Designing a minibinder against an N-acetyltransferase domain

A binder for this site on an N-acetyltransferase domain-containing protein has two kinds of chemistry to deal with. The target's helices present an oily patch of methionine and aromatic rings, bordered by acidic and polar side chains. A partner must cover the patch without burying those polar groups unpaired. All structures and binding outcomes here come from computation, and none has been measured.

Target sequence: MLNKIVPYEENYHDNLIDIWYKAVCHTHTFLTDEDIEFYHQMLQNGALNEVEIWLELNENKEPTGFIGLDGAKIEMLFVDPKYHGRGIGSRLIKHAEKLKGSNLQVDVNEQNDGAYTFYKRFGFVQIGRSELDSSGRPFPLLHLVIKS

Starting minibinder: RRRRRRRRRLARIGLFLIRPLPPEAREEFRKAIDEAMENDDFSRSVVREKMRELRKKFKGLDERFFERFRLVLLLLRR

The two are predicted to dock like this:
Amino acid sequence: MLNKIVPYEENYHDNLIDIWYKAVCHTHTFLTDEDIEFYHQMLQNGALNEVEIWLELNENKEPTGFIGLDGAKIEMLFVDPKYHGRGIGSRLIKHAEKLKGSNLQVDVNEQNDGAYTFYKRFGFVQIGRSELDSSGRPFPLLHLVIKS
Amino acid sequence: RRRRRRRRRLARIGLFLIRPLPPEAREEFRKAIDEAMENDDFSRSVVREKMRELRKKFKGLDERFFERFRLVLLLLRR
């Protein structure tokens, strides 16, 4: 059975927000409950329309994961925890690489060993580091770029 | 109708975010919310320029606040 990666359409809106919510709750992110509620409100009020989104559908046409792009920068990558370990994240990144080429970039919290290992295994290399994250908190970010 | 309710909800969130700020800062960020609510020409580039000026004027505020406030303004224009 072949899964398909398709562009975002408004009918997937609620499903993608649900995937986001499950994923952030599952990964034990540095987000507080207040942070999660704020971003949940932003997503419900149109934030998905501010990035280029591609999603994978399973054989039942149900979304299982999605990637959000701003040019060559990966801004979002979320896989429904129910479907972890099936290569969905890798397929979404390969799709983004086809679209954007060898300049694909992503930032990863230094403390998130799982995400760093995932991107490194895919072929990303570190090109920089910031001591503060995008919100100014003392959670360093590693700046990664894919090498072709 | 749904756009107006959504925008009122977003404005309320923005007003909540600015509530703990010093009075001078709070008034400036409130003006930005009002402009976004009332001005049909509040584009992405207008948001970027407004945020650049506010960051420059109020350098002591938490970057997390700026990131969240920018997102509120971006969504208000929709």

The starting design, which serves as the initial running best, meets the target mainly through its first and fourth helices. Its Leu10, Ile13, Leu71, Val72 and Leu75 gather around target Met42, while its arginines reach target Asp35, Asn45 and Glu50. Every swap is made in the binder.

The first candidate changes leucine 10 to tyrosine and is far less likely to bind, by the model. Leu10 rests against target Met42 and Asn45, whereas the tyrosine version has no reliable placement on the target. A large, rigid ring may not fit the space that leucine fills.

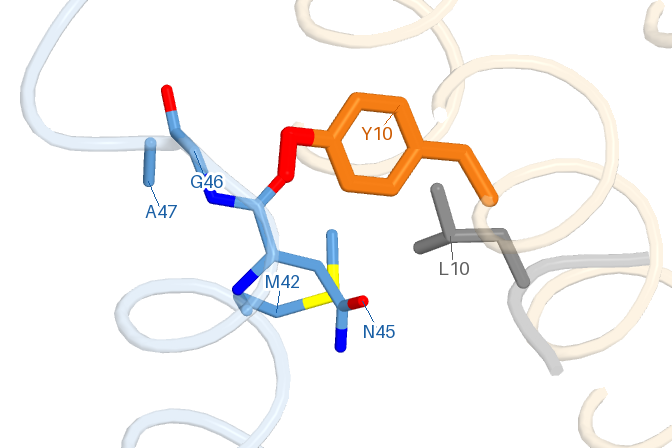
Leucine 10 to tyrosine beside target Met42, Asn45, Gly46 and Ala47, with the old side chain gray, the new one orange and target residues blue. In every panel, a dashed line is a polar contact in that particular model; a bond that most other predictions lack is treated as absent in the text.

Swapping arginine 6 to leucine together with leucine 10 to isoleucine is computed to be very unfavorable. Arg6 hydrogen-bonds to the backbone of target Asn45, which a leucine side chain cannot do, and isoleucine moves the branch point of a residue touching target Met42. The model cannot dock the pair convincingly, and either swap could be responsible.

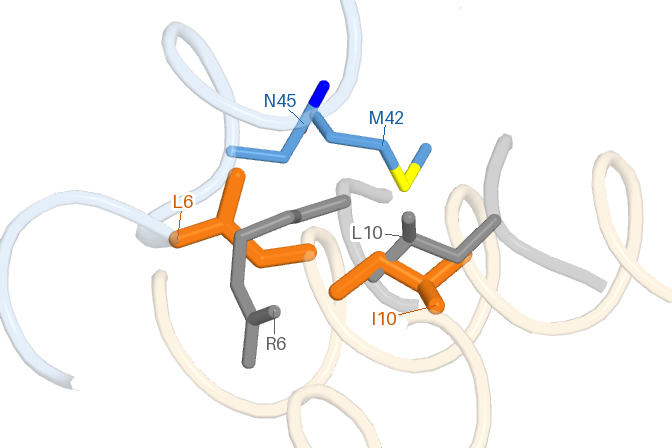
Arginine 6 to leucine and leucine 10 to isoleucine, with target Met42 and Asn45.

With arginine 44 to tyrosine and arginine 64 to serine, the modelled interaction gets much weaker. On the binder's third helix, Arg44 forms a salt bridge with target Glu50. On the fourth, Arg64 pairs with target Asp35 and touches target Ser135. No dependable complex emerges, plausibly because two positive charges disappear opposite acids.

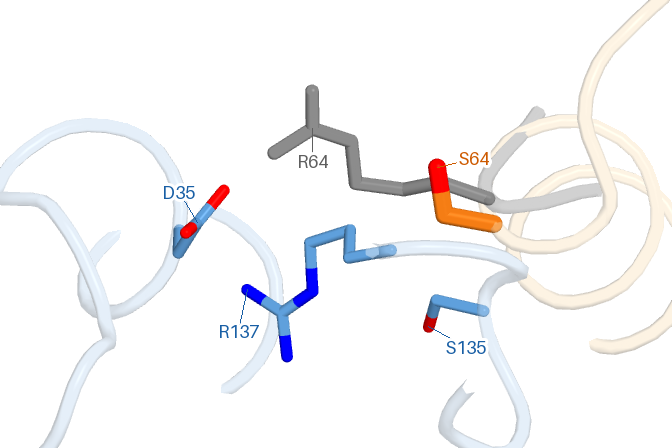
Arginine 64 to serine, overlaid on the earlier design's pose, near target Asp35, Ser135 and Arg137.

The next candidate combines arginine 6 to histidine, leucine 71 to isoleucine and leucine 75 to asparagine. It comes out far behind in the prediction. Leu71 lies against target Tyr39 and Met42, and Leu75 against target Met42, Gly46, Ala47 and Glu50. A polar amide may suit that mostly nonpolar surface poorly, but with three swaps and no trustworthy pose, the cause stays open.

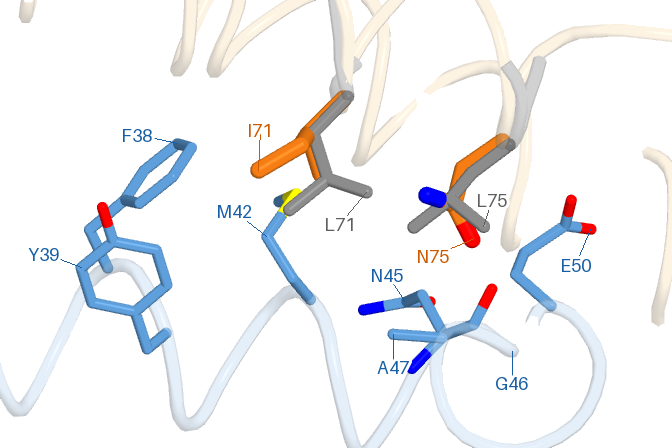
Leucine 71 to isoleucine and leucine 75 to asparagine, overlaid on the earlier pose, with target residues including Tyr39, Met42 and Ala47.

Changing leucine 71 to serine alone makes binding much less likely, by the model. The leucine's packing against target Tyr39 and Met42 gives way to an uncertain placement of the whole binder. Serine is small and polar, so it probably leaves this oily surface uncovered.

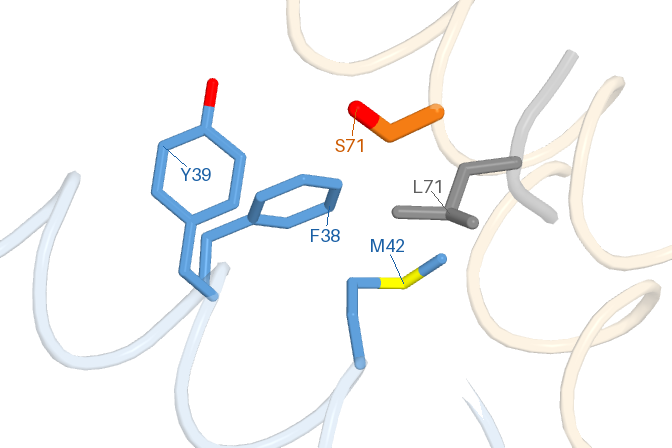
Leucine 71 to serine beside target Phe38, Tyr39 and Met42.

Arginine 68 to lysine, on the fourth helix, is computed to be favorable. Both residues form a salt bridge with target Asp35 and lie against target Phe38, although lysine packs less against the aspartate itself. Its slimmer tip may fit more easily, but the contacts show no clear reason for the gain. This candidate becomes the running best.

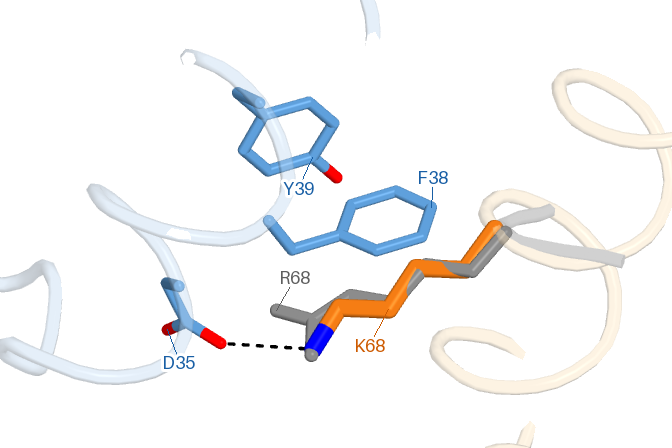
Arginine 68 to lysine with target Asp35, Phe38 and Tyr39.

A candidate carrying alanine 11 to valine, serine 45 to glutamate and leucine 75 to valine comes out ahead in the prediction. Binder positions 11 and 45 make no lasting target contact before or after. Val75 keeps the leucine's contacts with target Met42, Gly46 and Ala47 but no longer touches target Glu50. Drawing an oily group back from an acid could help, though the other swaps may contribute. All three enter the running best.

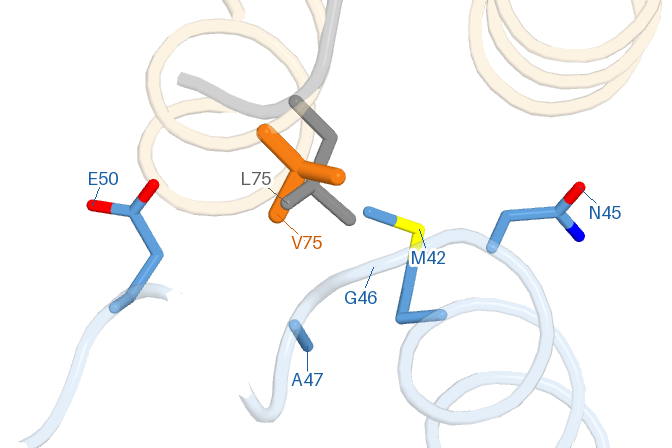
Leucine 75 to valine among target Met42, Asn45, Gly46, Ala47 and Glu50.

When leucine 10 to glutamate joins glutamate 63 to glutamine and valine 75 to isoleucine, the modelled interaction gets far weaker. The swaps put a charge where Leu10 meets target Met42, neutralize a residue touching target Ser135, and add bulk at binder position 75. No credible pose results. Burying a charge is a reasonable suspect, but that swap is not isolated.

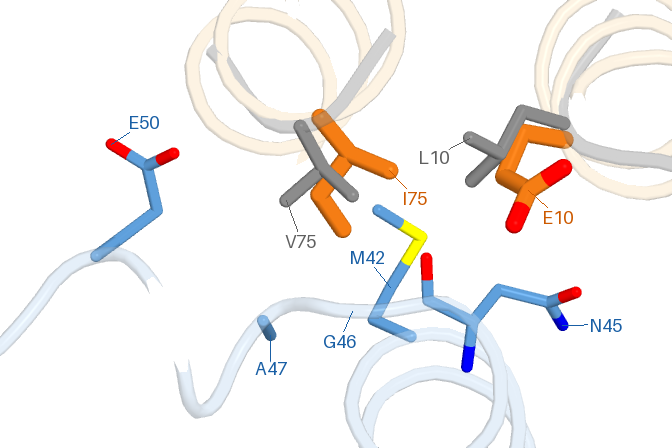
Leucine 10 to glutamate and valine 75 to isoleucine, overlaid on the earlier pose, with target residues including Met42, Asn45 and Ala47.

Pairing arginine 1 to serine with arginine 44 to lysine makes the design more likely to bind, by the model. Binder position 1 has no steady hold on the target in either form. In the running best, Arg44 bridges to target Glu50 and Asp70, while Lys44 only grazes them. The contacts do not explain the gain, though they suggest these salt bridges are dispensable. Both swaps are carried forward.

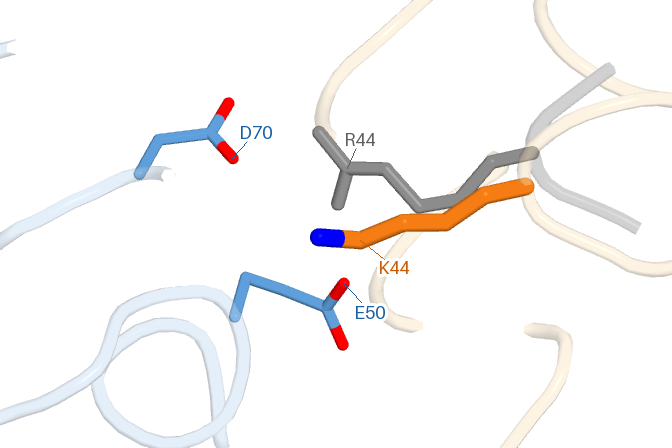
Arginine 44 to lysine with target Glu50 and Asp70.

Glutamate 67 to aspartate plus lysine 68 to arginine comes out behind in the prediction. Glu67 hydrogen-bonds to target Ser134, whereas the shorter Asp67 bonds to target Tyr39 and Ser135. Arg68 retains the salt bridge to target Asp35 but lacks the packing on target Tyr39 that Lys68 makes in the running best. This agrees with the earlier preference for lysine, although Asp67 may share the blame. Neither swap is kept.

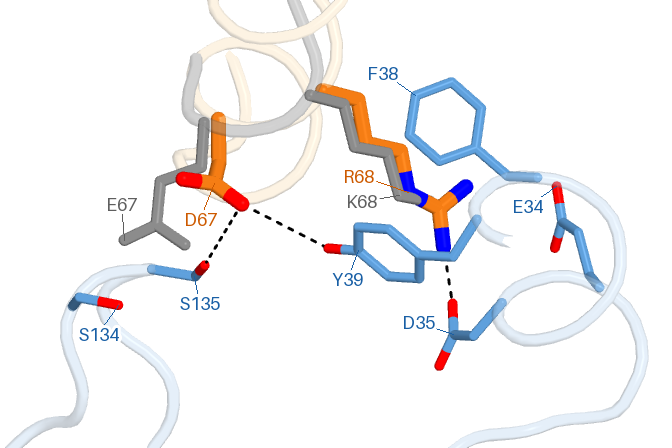
Glutamate 67 to aspartate and lysine 68 to arginine, with target residues including Asp35, Tyr39, Ser134 and Ser135.

Phenylalanine 42 to tyrosine leaves the modelled interaction about the same. This binder loop position makes no steady target contact with either ring, so the added hydroxyl appears to have nothing to offer. The running best keeps phenylalanine.

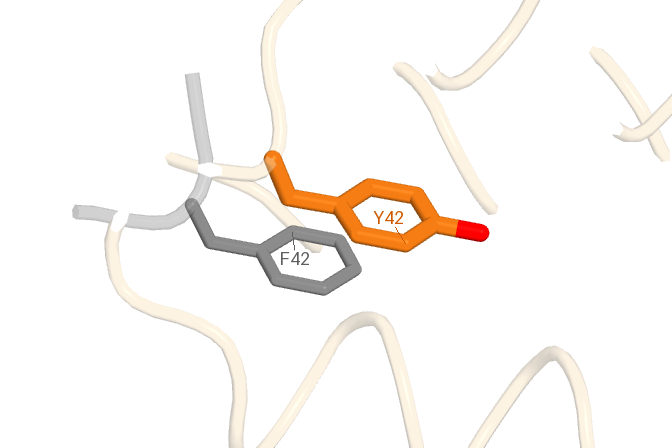
Phenylalanine 42 to tyrosine, with no target residue close enough to draw.

Leucine 10 to tyrosine, made in the current running best, is computed to be strongly unfavorable. Leucine's packing on target Met42 and Asn45 is again replaced by an unreliable pose. The swaps accumulated elsewhere do not seem to make room for the ring.

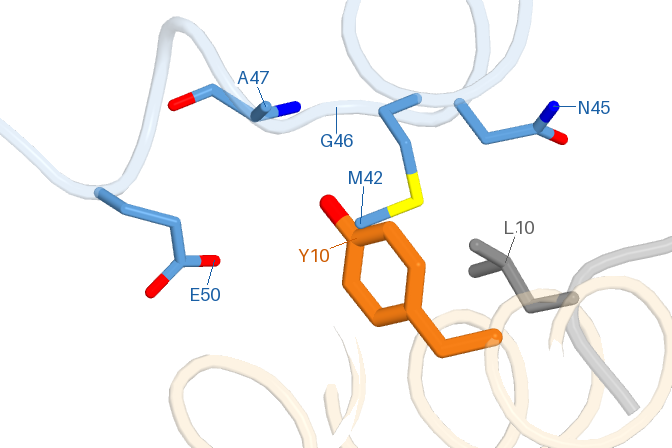
Leucine 10 to tyrosine near target Met42, Asn45, Gly46, Ala47 and Glu50.

For lysine 68 to asparagine, the modelled interaction gets much weaker. Asn68 still touches target Phe38 and hydrogen-bonds to target Tyr39, but the salt bridge with target Asp35 is gone. Binder Val75 also exchanges its contact with target Met42 for one with target Asn45. Since both lysine and arginine make the bridge, a long, positive side chain seems important here, and Lys68 stays.

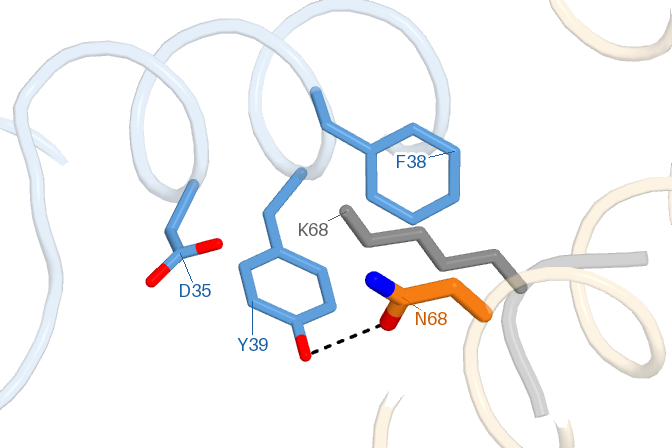
Lysine 68 to asparagine beside target Asp35, Phe38 and Tyr39.

Arginine 70 to lysine comes out roughly level in the prediction. Although it sits on the binder's fourth helix, neither side chain engages the target consistently, and the charge is conserved. The running best is unchanged.

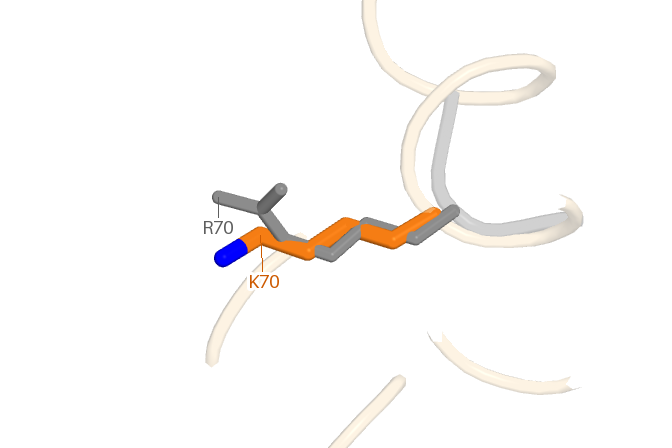
Arginine 70 to lysine, with no target residue near enough to be shown.

Together, lysine 56 to arginine and leucine 74 to methionine are computed to be about neutral. Binder position 56 has no lasting target contact, and Met74 leans on target Glu50 as leucine does. Binder Arg6 loses its hydrogen bond to the target Asn45 backbone at no evident net cost. The pair is not adopted.

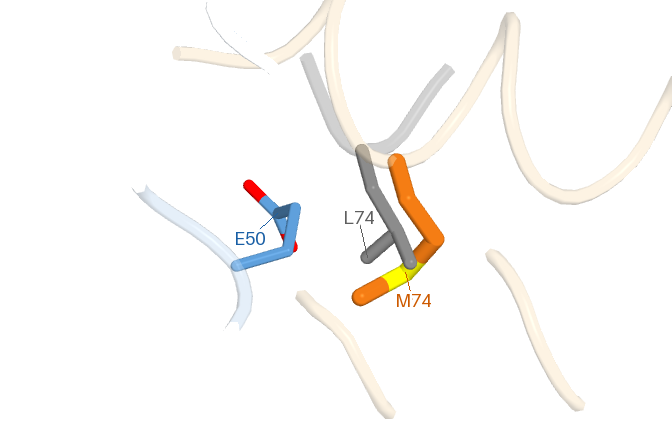
Leucine 74 to methionine next to target Glu50.

With arginine 6 to glutamine, the design is about as likely to bind, by the model. Gln6 still lies against target Asn45 but makes no hydrogen bond to its backbone, and binder Leu74 and Arg77 lose their contacts with target Glu50. These peripheral contacts appear to count for little, so Arg6's lost bond alone is unlikely to explain the earlier setbacks involving this position. The running best retains arginine.

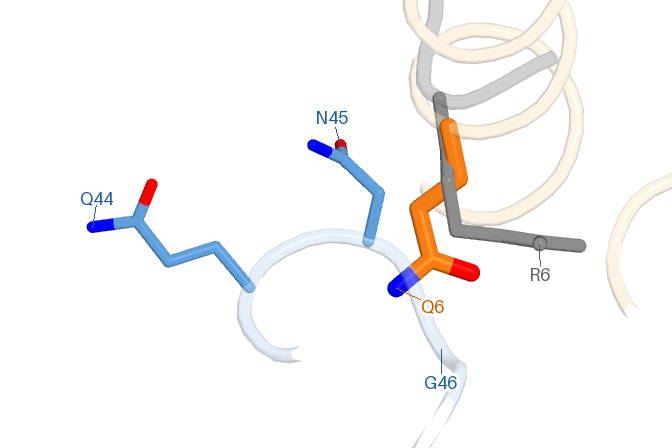
Arginine 6 to glutamine near target Gln44, Asn45 and Gly46.

Arginine 9 to lysine with alanine 36 to valine makes little difference to the modelled interaction. Lys9 touches target Asn45 where arginine hydrogen-bonds to it, and position 36, on the binder's second helix, has no steady target contact either way. Arg6's bond to the target backbone and the links from Leu74 and Arg77 to target Glu50 also drop out, again suggesting a forgiving rim. Neither swap is retained.

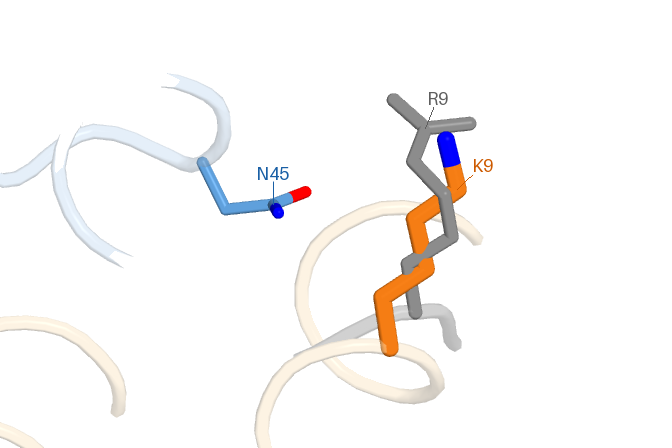
Arginine 9 to lysine beside target Asn45.

The best design overall differs from the start by Ser1, Val11, Lys44, Glu45, Lys68 and Val75. It comes out far ahead of the start in the prediction, and its interface is modelled with confidence.

Final minibinder: SRRRRRRRRLVRIGLFLIRPLPPEAREEFRKAIDEAMENDDFSKEVVREKMRELRKKFKGLDERFFEKFRLVLLVLRR

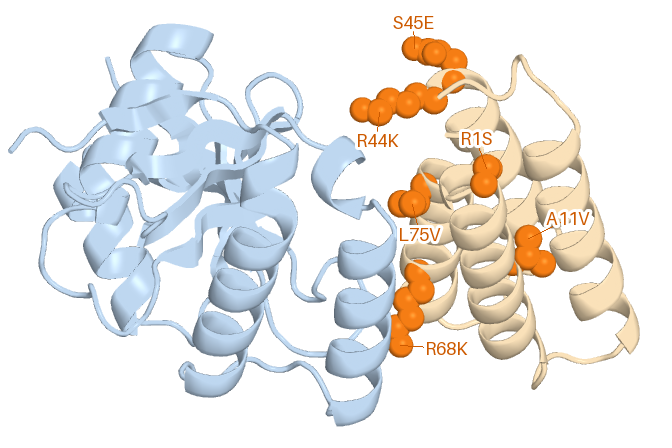
The final complex, with the target pale blue, the binder pale orange and side chains that differ from the start as orange spheres.

The predictions favor a binder that covers target Phe38, Tyr39 and Met42 with aliphatic side chains. Leucines at binder positions 10 and 71 and a valine at 75 do this, alongside the untested Ile13 and Val72. At the acidic edge, the predictions favor lysine at binder position 68, pairing with target Asp35 while its carbon chain lies on the target's aromatic rings. Binder Arg64 also reaches Asp35, though its contribution is never isolated. The binder's polar contacts with target Asn45 and Glu50 look more negotiable. The clearest things to avoid, by the model, are a bulky ring at binder position 10, a small polar residue at 71 and a short, neutral side chain at 68.